Student: Which surface does the binder cover? The target is a bacterial four-helix bundle protein: MHPDDPVSPREAVRSYRDLNLWKEAKILAIEVLRIADGPTLSRRRALCDQISRSAISVPSNIAEGDERCSNRDSIRFLYIARGSAAELATQLEIAHDIGALTPTEYQSTHRRLYSVNQLLGGTIRMRQERLRQEERHP
The starting design is a 74-residue minibinder: MAEALRRIADAYLEVMVEGLESAPEEDREEWAVFFVEHAFRRFGDPEFREAFREAVRREERLPEVLRRALRRVE

The two are predicted to dock like this:
């Protein structure tokens, strides 16, 4: 091992696991997956599968975006995560409309989705500003 | 079921369009291709892909960028 290897001076967060955004998205995904295993939603196989995939996609794409070297690549993955959150919100609303979620389940997931979306929006805006600054100061 | 797929595709496309409108103009087509590729790989269901194509056909914001992206992915 070479002791002179530089540590990146731009490193503010060492792992996506330290991000509040990722932590909240993971909690949301776990909650949704537990609901998907529940007796009512599990009988709706196609919807249940879609809900489960969307729920996993949110934290997965947040992690992917954080692992990217550039703000440009990161922003694209964060928009994928936001799109997955919008899909999940729609799927949960449909599940609620057809009686496949309890009111408590819908309220809880809706509240967490709101929080995740706020954090996603803030992170996207921060990275967009960094990207604009990079283009002005190459 | 067809209506549910349309609602889901519309929700996803709305976020994509927001992303494209915020992107540097020179990047928009490549971002659009990236978004469409990710959507199609994530949703392997032919019914979702068709619902998404229909959503793109209905979309009035950045229609040429979205249609070119769709053609490039397919």

Tutor: It covers a helical face where the target's I75, Y79, I80 and I94 lie among charged residues such as R76, R82 and E87, mainly using its own first two helices. All structures and binding outcomes here come from a prediction model, not from measurement. Each design is compared with the parent sequence, the best so far.

Student: The binder's F34, in helix 2, rests against the target's R76, F77 and I80. What does F34V do to binding?

Tutor: Decline, and the predicted drop is large. The model cannot place this binder with confidence. Valine is probably too short to cover the patch that the ring spans.

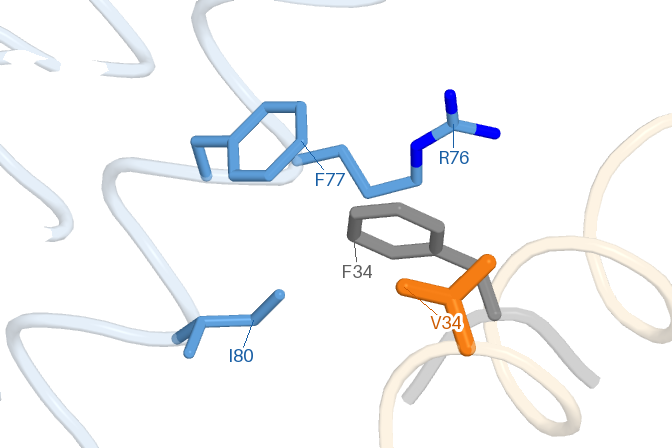
F34V beside R76, F77 and I80, with the old side chain gray, the new one orange and target residues blue. Each close-up shows one of several predicted models, with close polar atoms joined by dashes; the text counts only contacts that most of the models share.

Student: In helix 1, E18 forms a salt bridge with the target's R82, and G19 grazes its Y79. How does E18L/G19I affect the bound state?

Tutor: It is predicted to be greatly destabilised, with no reliable pose. Losing the charge pair or crowding Y79 could be responsible, but this design cannot separate them.

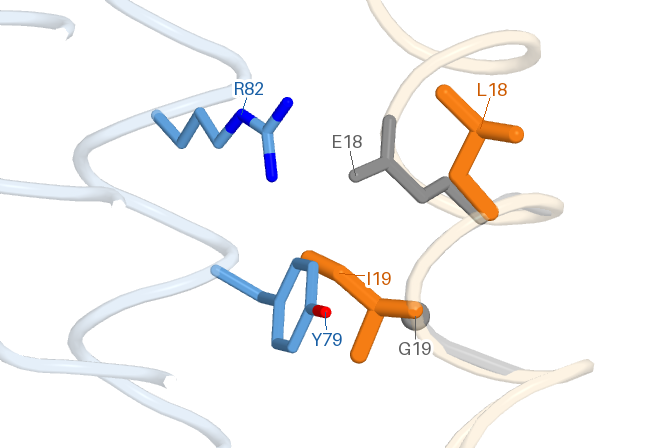
E18L/G19I overlaid on the parent's pose, with the target's Y79 and R82.

Student: F35, in helix 2, lies against the target's R76, Y79 and I80. Does F35H disrupt association?

Tutor: Yes, severely, in the prediction. Histidine keeps only I80. Its smaller, more polar ring seems a poor match for this largely hydrophobic spot.

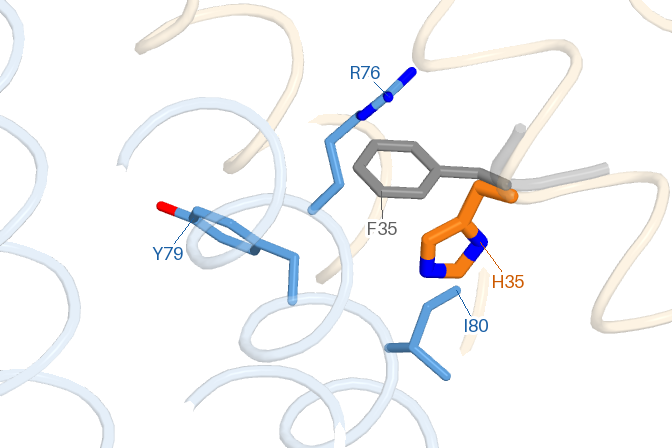
F35H with the target's R76, Y79 and I80.

Student: Returning to F34 and its patch of R76, F77 and I80, would you estimate that F34G strengthens, weakens or preserves binding?

Tutor: Weakens it greatly, by this estimate. Glycine hardly reaches R76, and the binder's F35 loses that residue, although its H38 gains hydrogen bonds to S57 and S84. As with valine, the missing ring is the likely cause.

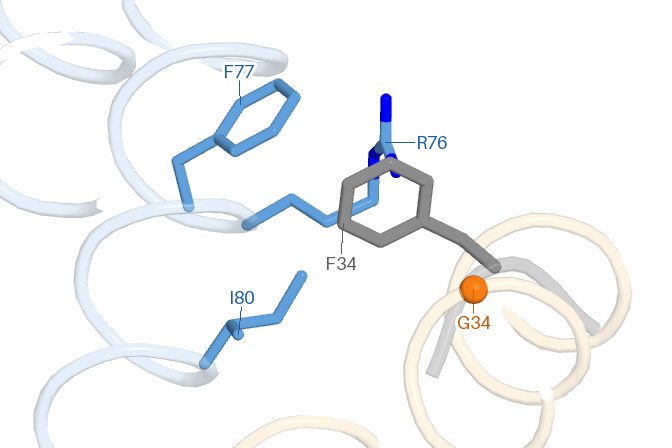
F34G with the target's R76, F77 and I80.

Student: F48, in helix 3, just brushes the target's E87, while L62, in a loop, has no stable contact. Does F48L/L62Y bind less well than the parent sequence?

Tutor: No, it is predicted to bind better, so both mutations carry forward. L48 lightly touches Q50 and E87, Y62 makes no lasting contact, and the binder's E30 gains a salt bridge with R76. That bridge may help, but neither mutation can be credited alone.

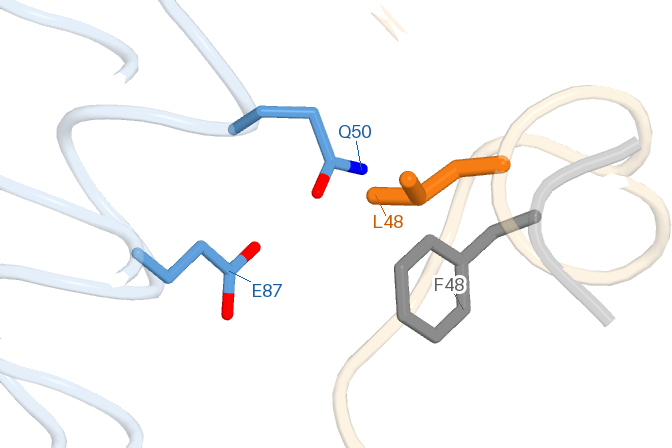
F48L with the target's Q50 and E87.

Student: W31, in helix 2, now sits against the target's I75, R76 and Y79. What is your verdict on W31V?

Tutor: Decline, a steep one in the model. Valine retains only R76, which the binder's E30 now leans on and its F35 loses. Tryptophan's broad ring presumably covers surface that a short side chain cannot.

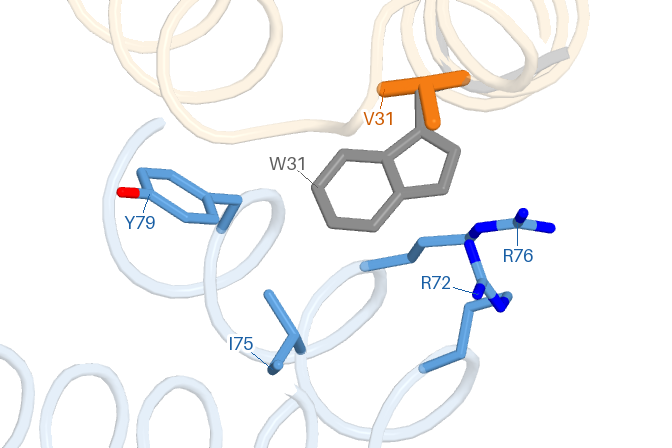
W31V with the target's R72, I75, R76 and Y79.

Student: A11, in helix 1, nestles against the target's A86. What happens to the bound state with A11L?

Tutor: It is strongly destabilised, as computed. Leucine only skims A86 and T90, and the binder's I8 loses Q91 and I94. The space probably suits a small residue, with extra bulk displacing the helix.

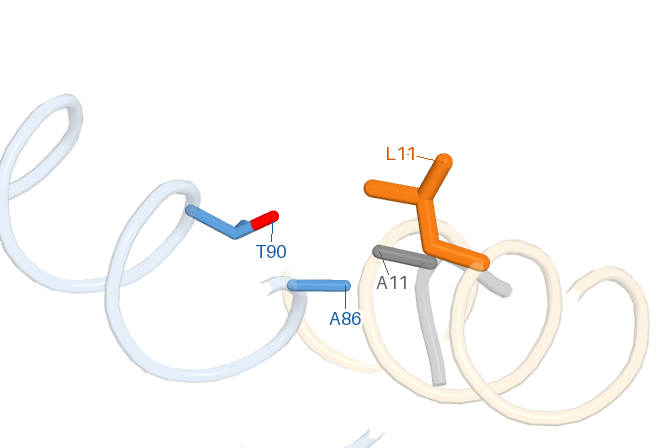
A11L with the target's A86 and T90.

Student: H38, in helix 2, contacts the target's I80. Does H38F interfere with association?

Tutor: Yes, the model expects weaker association. Phenylalanine keeps I80 and adds N61, but the binder's R42 loses its hydrogen bond to S84, and its D27 stops packing on R72. The larger ring may unsettle contacts along the helix.

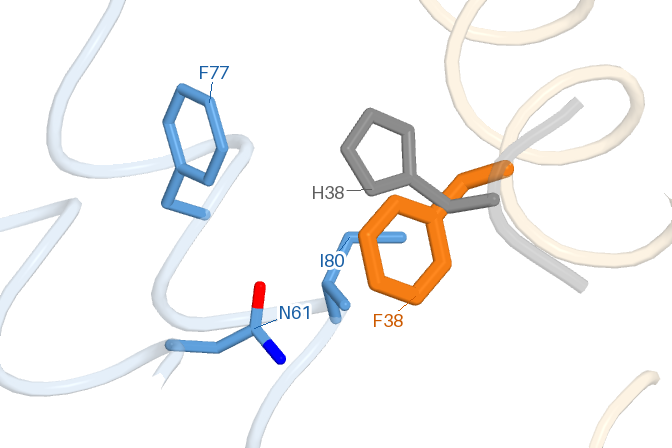
H38F with the target's N61, F77 and I80.

Student: L5, in helix 1, has no persistent target contact. Does L5F strengthen, weaken or preserve binding?

Tutor: Strengthens, by this estimate, and it joins the parent sequence. F5 only grazes A46, but the binder's M1, Y12 and L48 gain packing on L47, E87 and Q50 respectively, while its S22 loses a hydrogen bond to Y79. The ring may help indirectly by reseating helix 1.

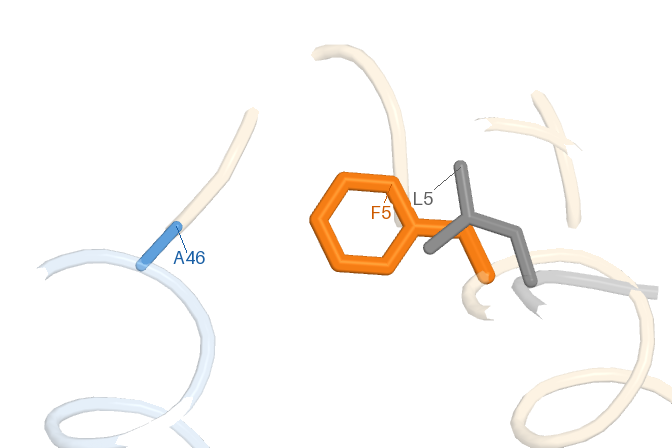
L5F with the target's A46.

Student: R41, in helix 2, makes only glancing contact with the target's R53. Is R41S a poorer binder?

Tutor: Yes, it is predicted to bind less well. Serine has no regular contact, the neighbouring R42 loses its R53 packing and S84 hydrogen bond, and the binder's A11 loses A86. Perhaps arginine, which favors helices more than serine does, keeps this segment in shape.

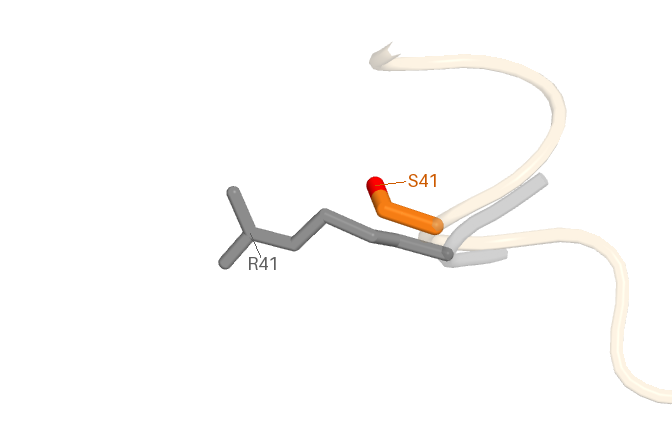
Close-up of R41S, with no target residue near enough to draw.

Student: E30, in helix 2, has its salt bridge to the target's R76. Can you sum up E30W?

Tutor: Decline, according to the prediction. Tryptophan lies against R76, but that apparently does not replace the attraction between opposite charges.

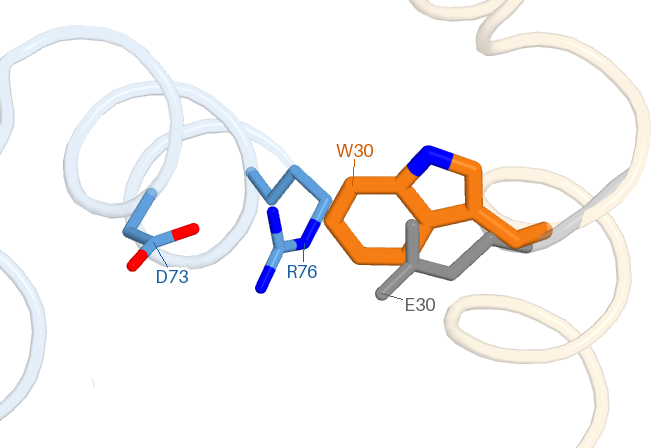
E30W with the target's D73 and R76.

Student: S22, in helix 1, touches the target's Y79. How would you characterise the bound state after S22T?

Tutor: Essentially unaltered in the model, so serine stays. Threonine packs against Q128 and hydrogen bonds to it instead. One small hydroxyl-bearing residue seems to serve about as well as the other.

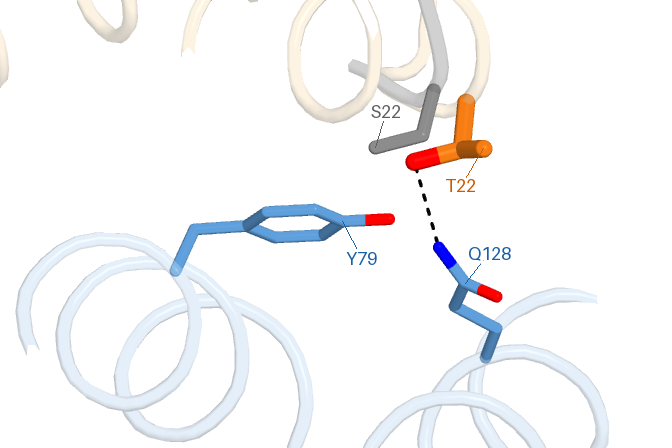
S22T with the target's Y79 and Q128.

Student: E18 still pairs with the target's R82. Is association disrupted by E18F?

Tutor: Yes, it is computed to be weaker. The ring scarcely meets Y79 and the salt bridge is gone, though the binder's S22 regains its hydrogen bond to Y79. Together with E18L/G19I, this suggests that R82 wants an acidic partner.

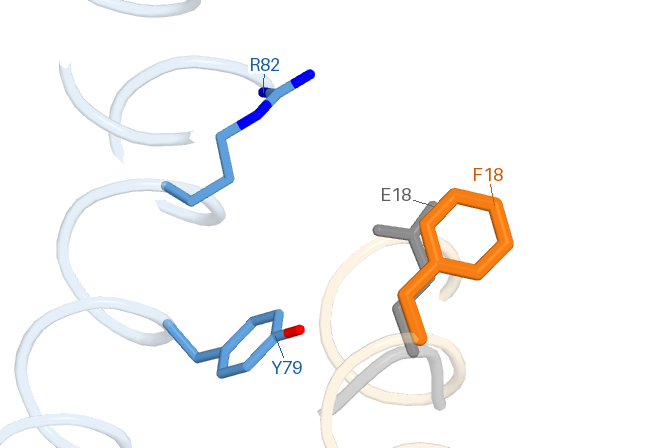
E18F with the target's Y79 and R82.

Student: E59, in a binder loop, makes no sustained contact with the target. What is your estimate for binding with E59D?

Tutor: It strengthens, by this estimate, and the parent sequence takes it on. D59 has no sustained contact either, yet the binder's M16 now packs on I80 and its R42 on E87. The shorter acid might alter the loop, but the contacts offer no direct explanation.

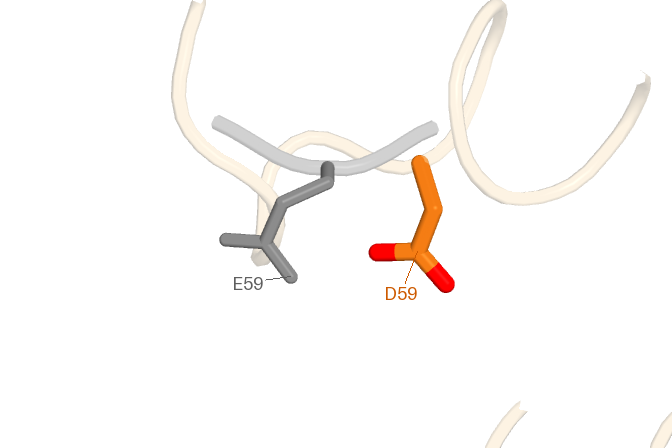
Close-up of E59D, with no target residue within drawing range.

Student: R28, in helix 2, also lacks a steady partner on the target. Does R28L bind less well than the parent sequence?

Tutor: Yes, less well in the prediction. Leucine finds no partner either; the binder's M16 loses I80, while its E30 picks up the R76 bridge again. The cause is unclear and may lie within the binder's fold.

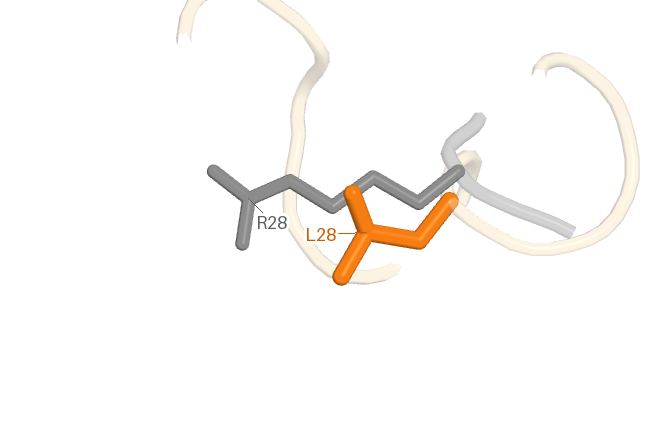
Close-up of R28L, with no target residue close enough to show.

Student: Y12, in helix 1, lies over the target's G83 and E87. Which word describes binding with Y12K?

Tutor: Decline, predicted to be large. Lysine forms a salt bridge with E87 but gives up G83, and the binder's R7, M16 and R42 lose packing on I94, I80 and R53 respectively. Glycine leaves a flat spot that a ring probably covers better than a flexible chain.

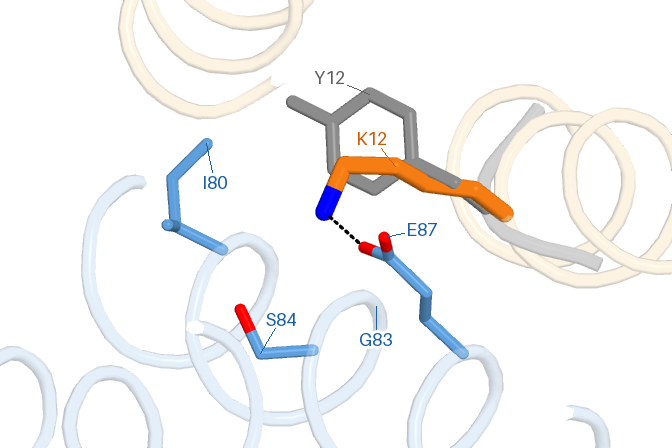
Y12K with the target's I80, G83, S84 and E87.

Student: F43, in the loop after helix 2, also leans on the target's E87. What does F43K do to the bound state?

Tutor: The model has it destabilised. Lysine again pairs with E87, but the binder's A4 loses I94, and its R42 loses R53 packing and the S84 hydrogen bond. The ring's shape seems to be worth more than an added charge pair.

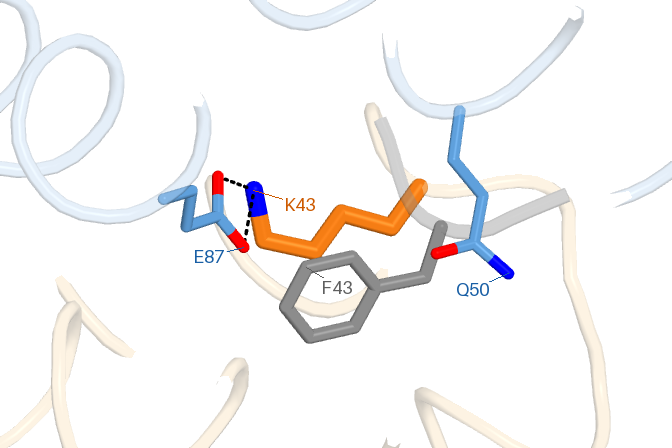
F43K with the target's Q50 and E87.

Student: W31 rests on the target's I75 and R76. The binder's R42 packs on R53 and E87, hydrogen bonds to S84 and forms a salt bridge with E87. Does W31Y/R42Q disrupt association?

Tutor: Yes, association is predicted to suffer. Tyrosine keeps I75 and R76 and adds a hydrogen bond to R72's backbone, whereas glutamine only brushes Q50 and R53. Losing arginine's network is the likelier cause, though neither mutation is tested alone.

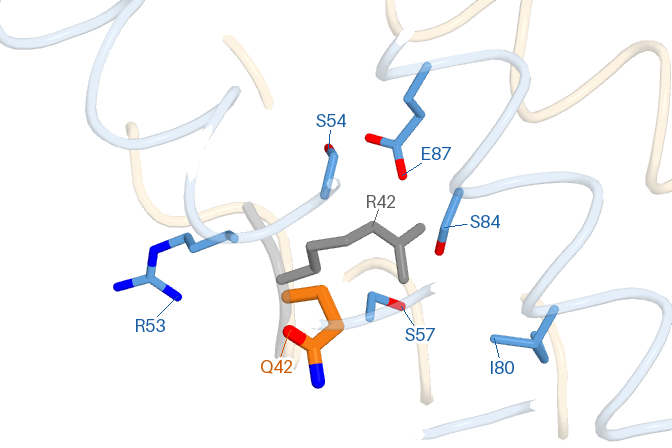
R42Q with the target's R53, S54, S57, I80, S84 and E87.

Student: Which design comes out best overall?

Tutor: The one carrying L5F/F48L/E59D/L62Y, which has a confidently modelled interface and is predicted to bind far better than the start: MAEAFRRIADAYLEVMVEGLESAPEEDREEWAVFFVEHAFRRFGDPELREAFREAVRRDERYPEVLRRALRRVE

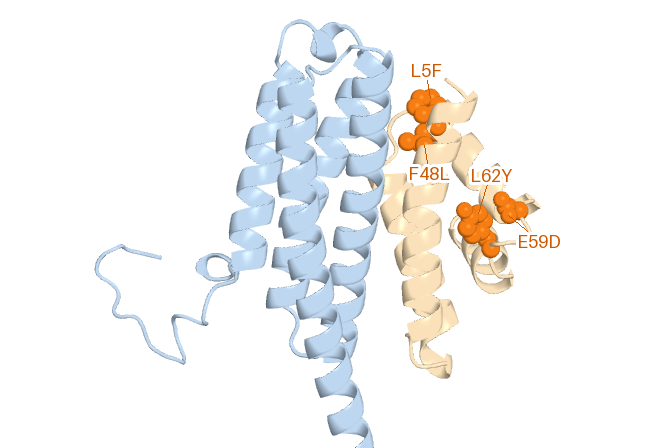
The final complex, with the target pale blue, the binder pale orange and side chains that differ from the start as orange spheres.

Student: So what does this target want from a binder?

Tutor: The predictions favor large aromatic side chains at binder positions 31, 34 and 35, covering the target's I75, R76, F77, Y79 and I80. They also favor the rings of Y12, over G83 and E87, and F43, against E87, with a small residue at position 11 facing A86.

Around that core, they favor acids at binder positions 18 and 30, near the target's R82 and R76, and probably arginine at 42 for S84 and E87. Histidine is preferred to phenylalanine at 38, and position 22 accepts serine or threonine.

Avoid shrinking the central rings, swapping rings for lysine beside E87, enlarging A11 or trading those acids for hydrophobic residues. The predicted gains come from positions with little or no direct contact, but so do the losses with R28L and R41S, so such positions should not be assumed free to change.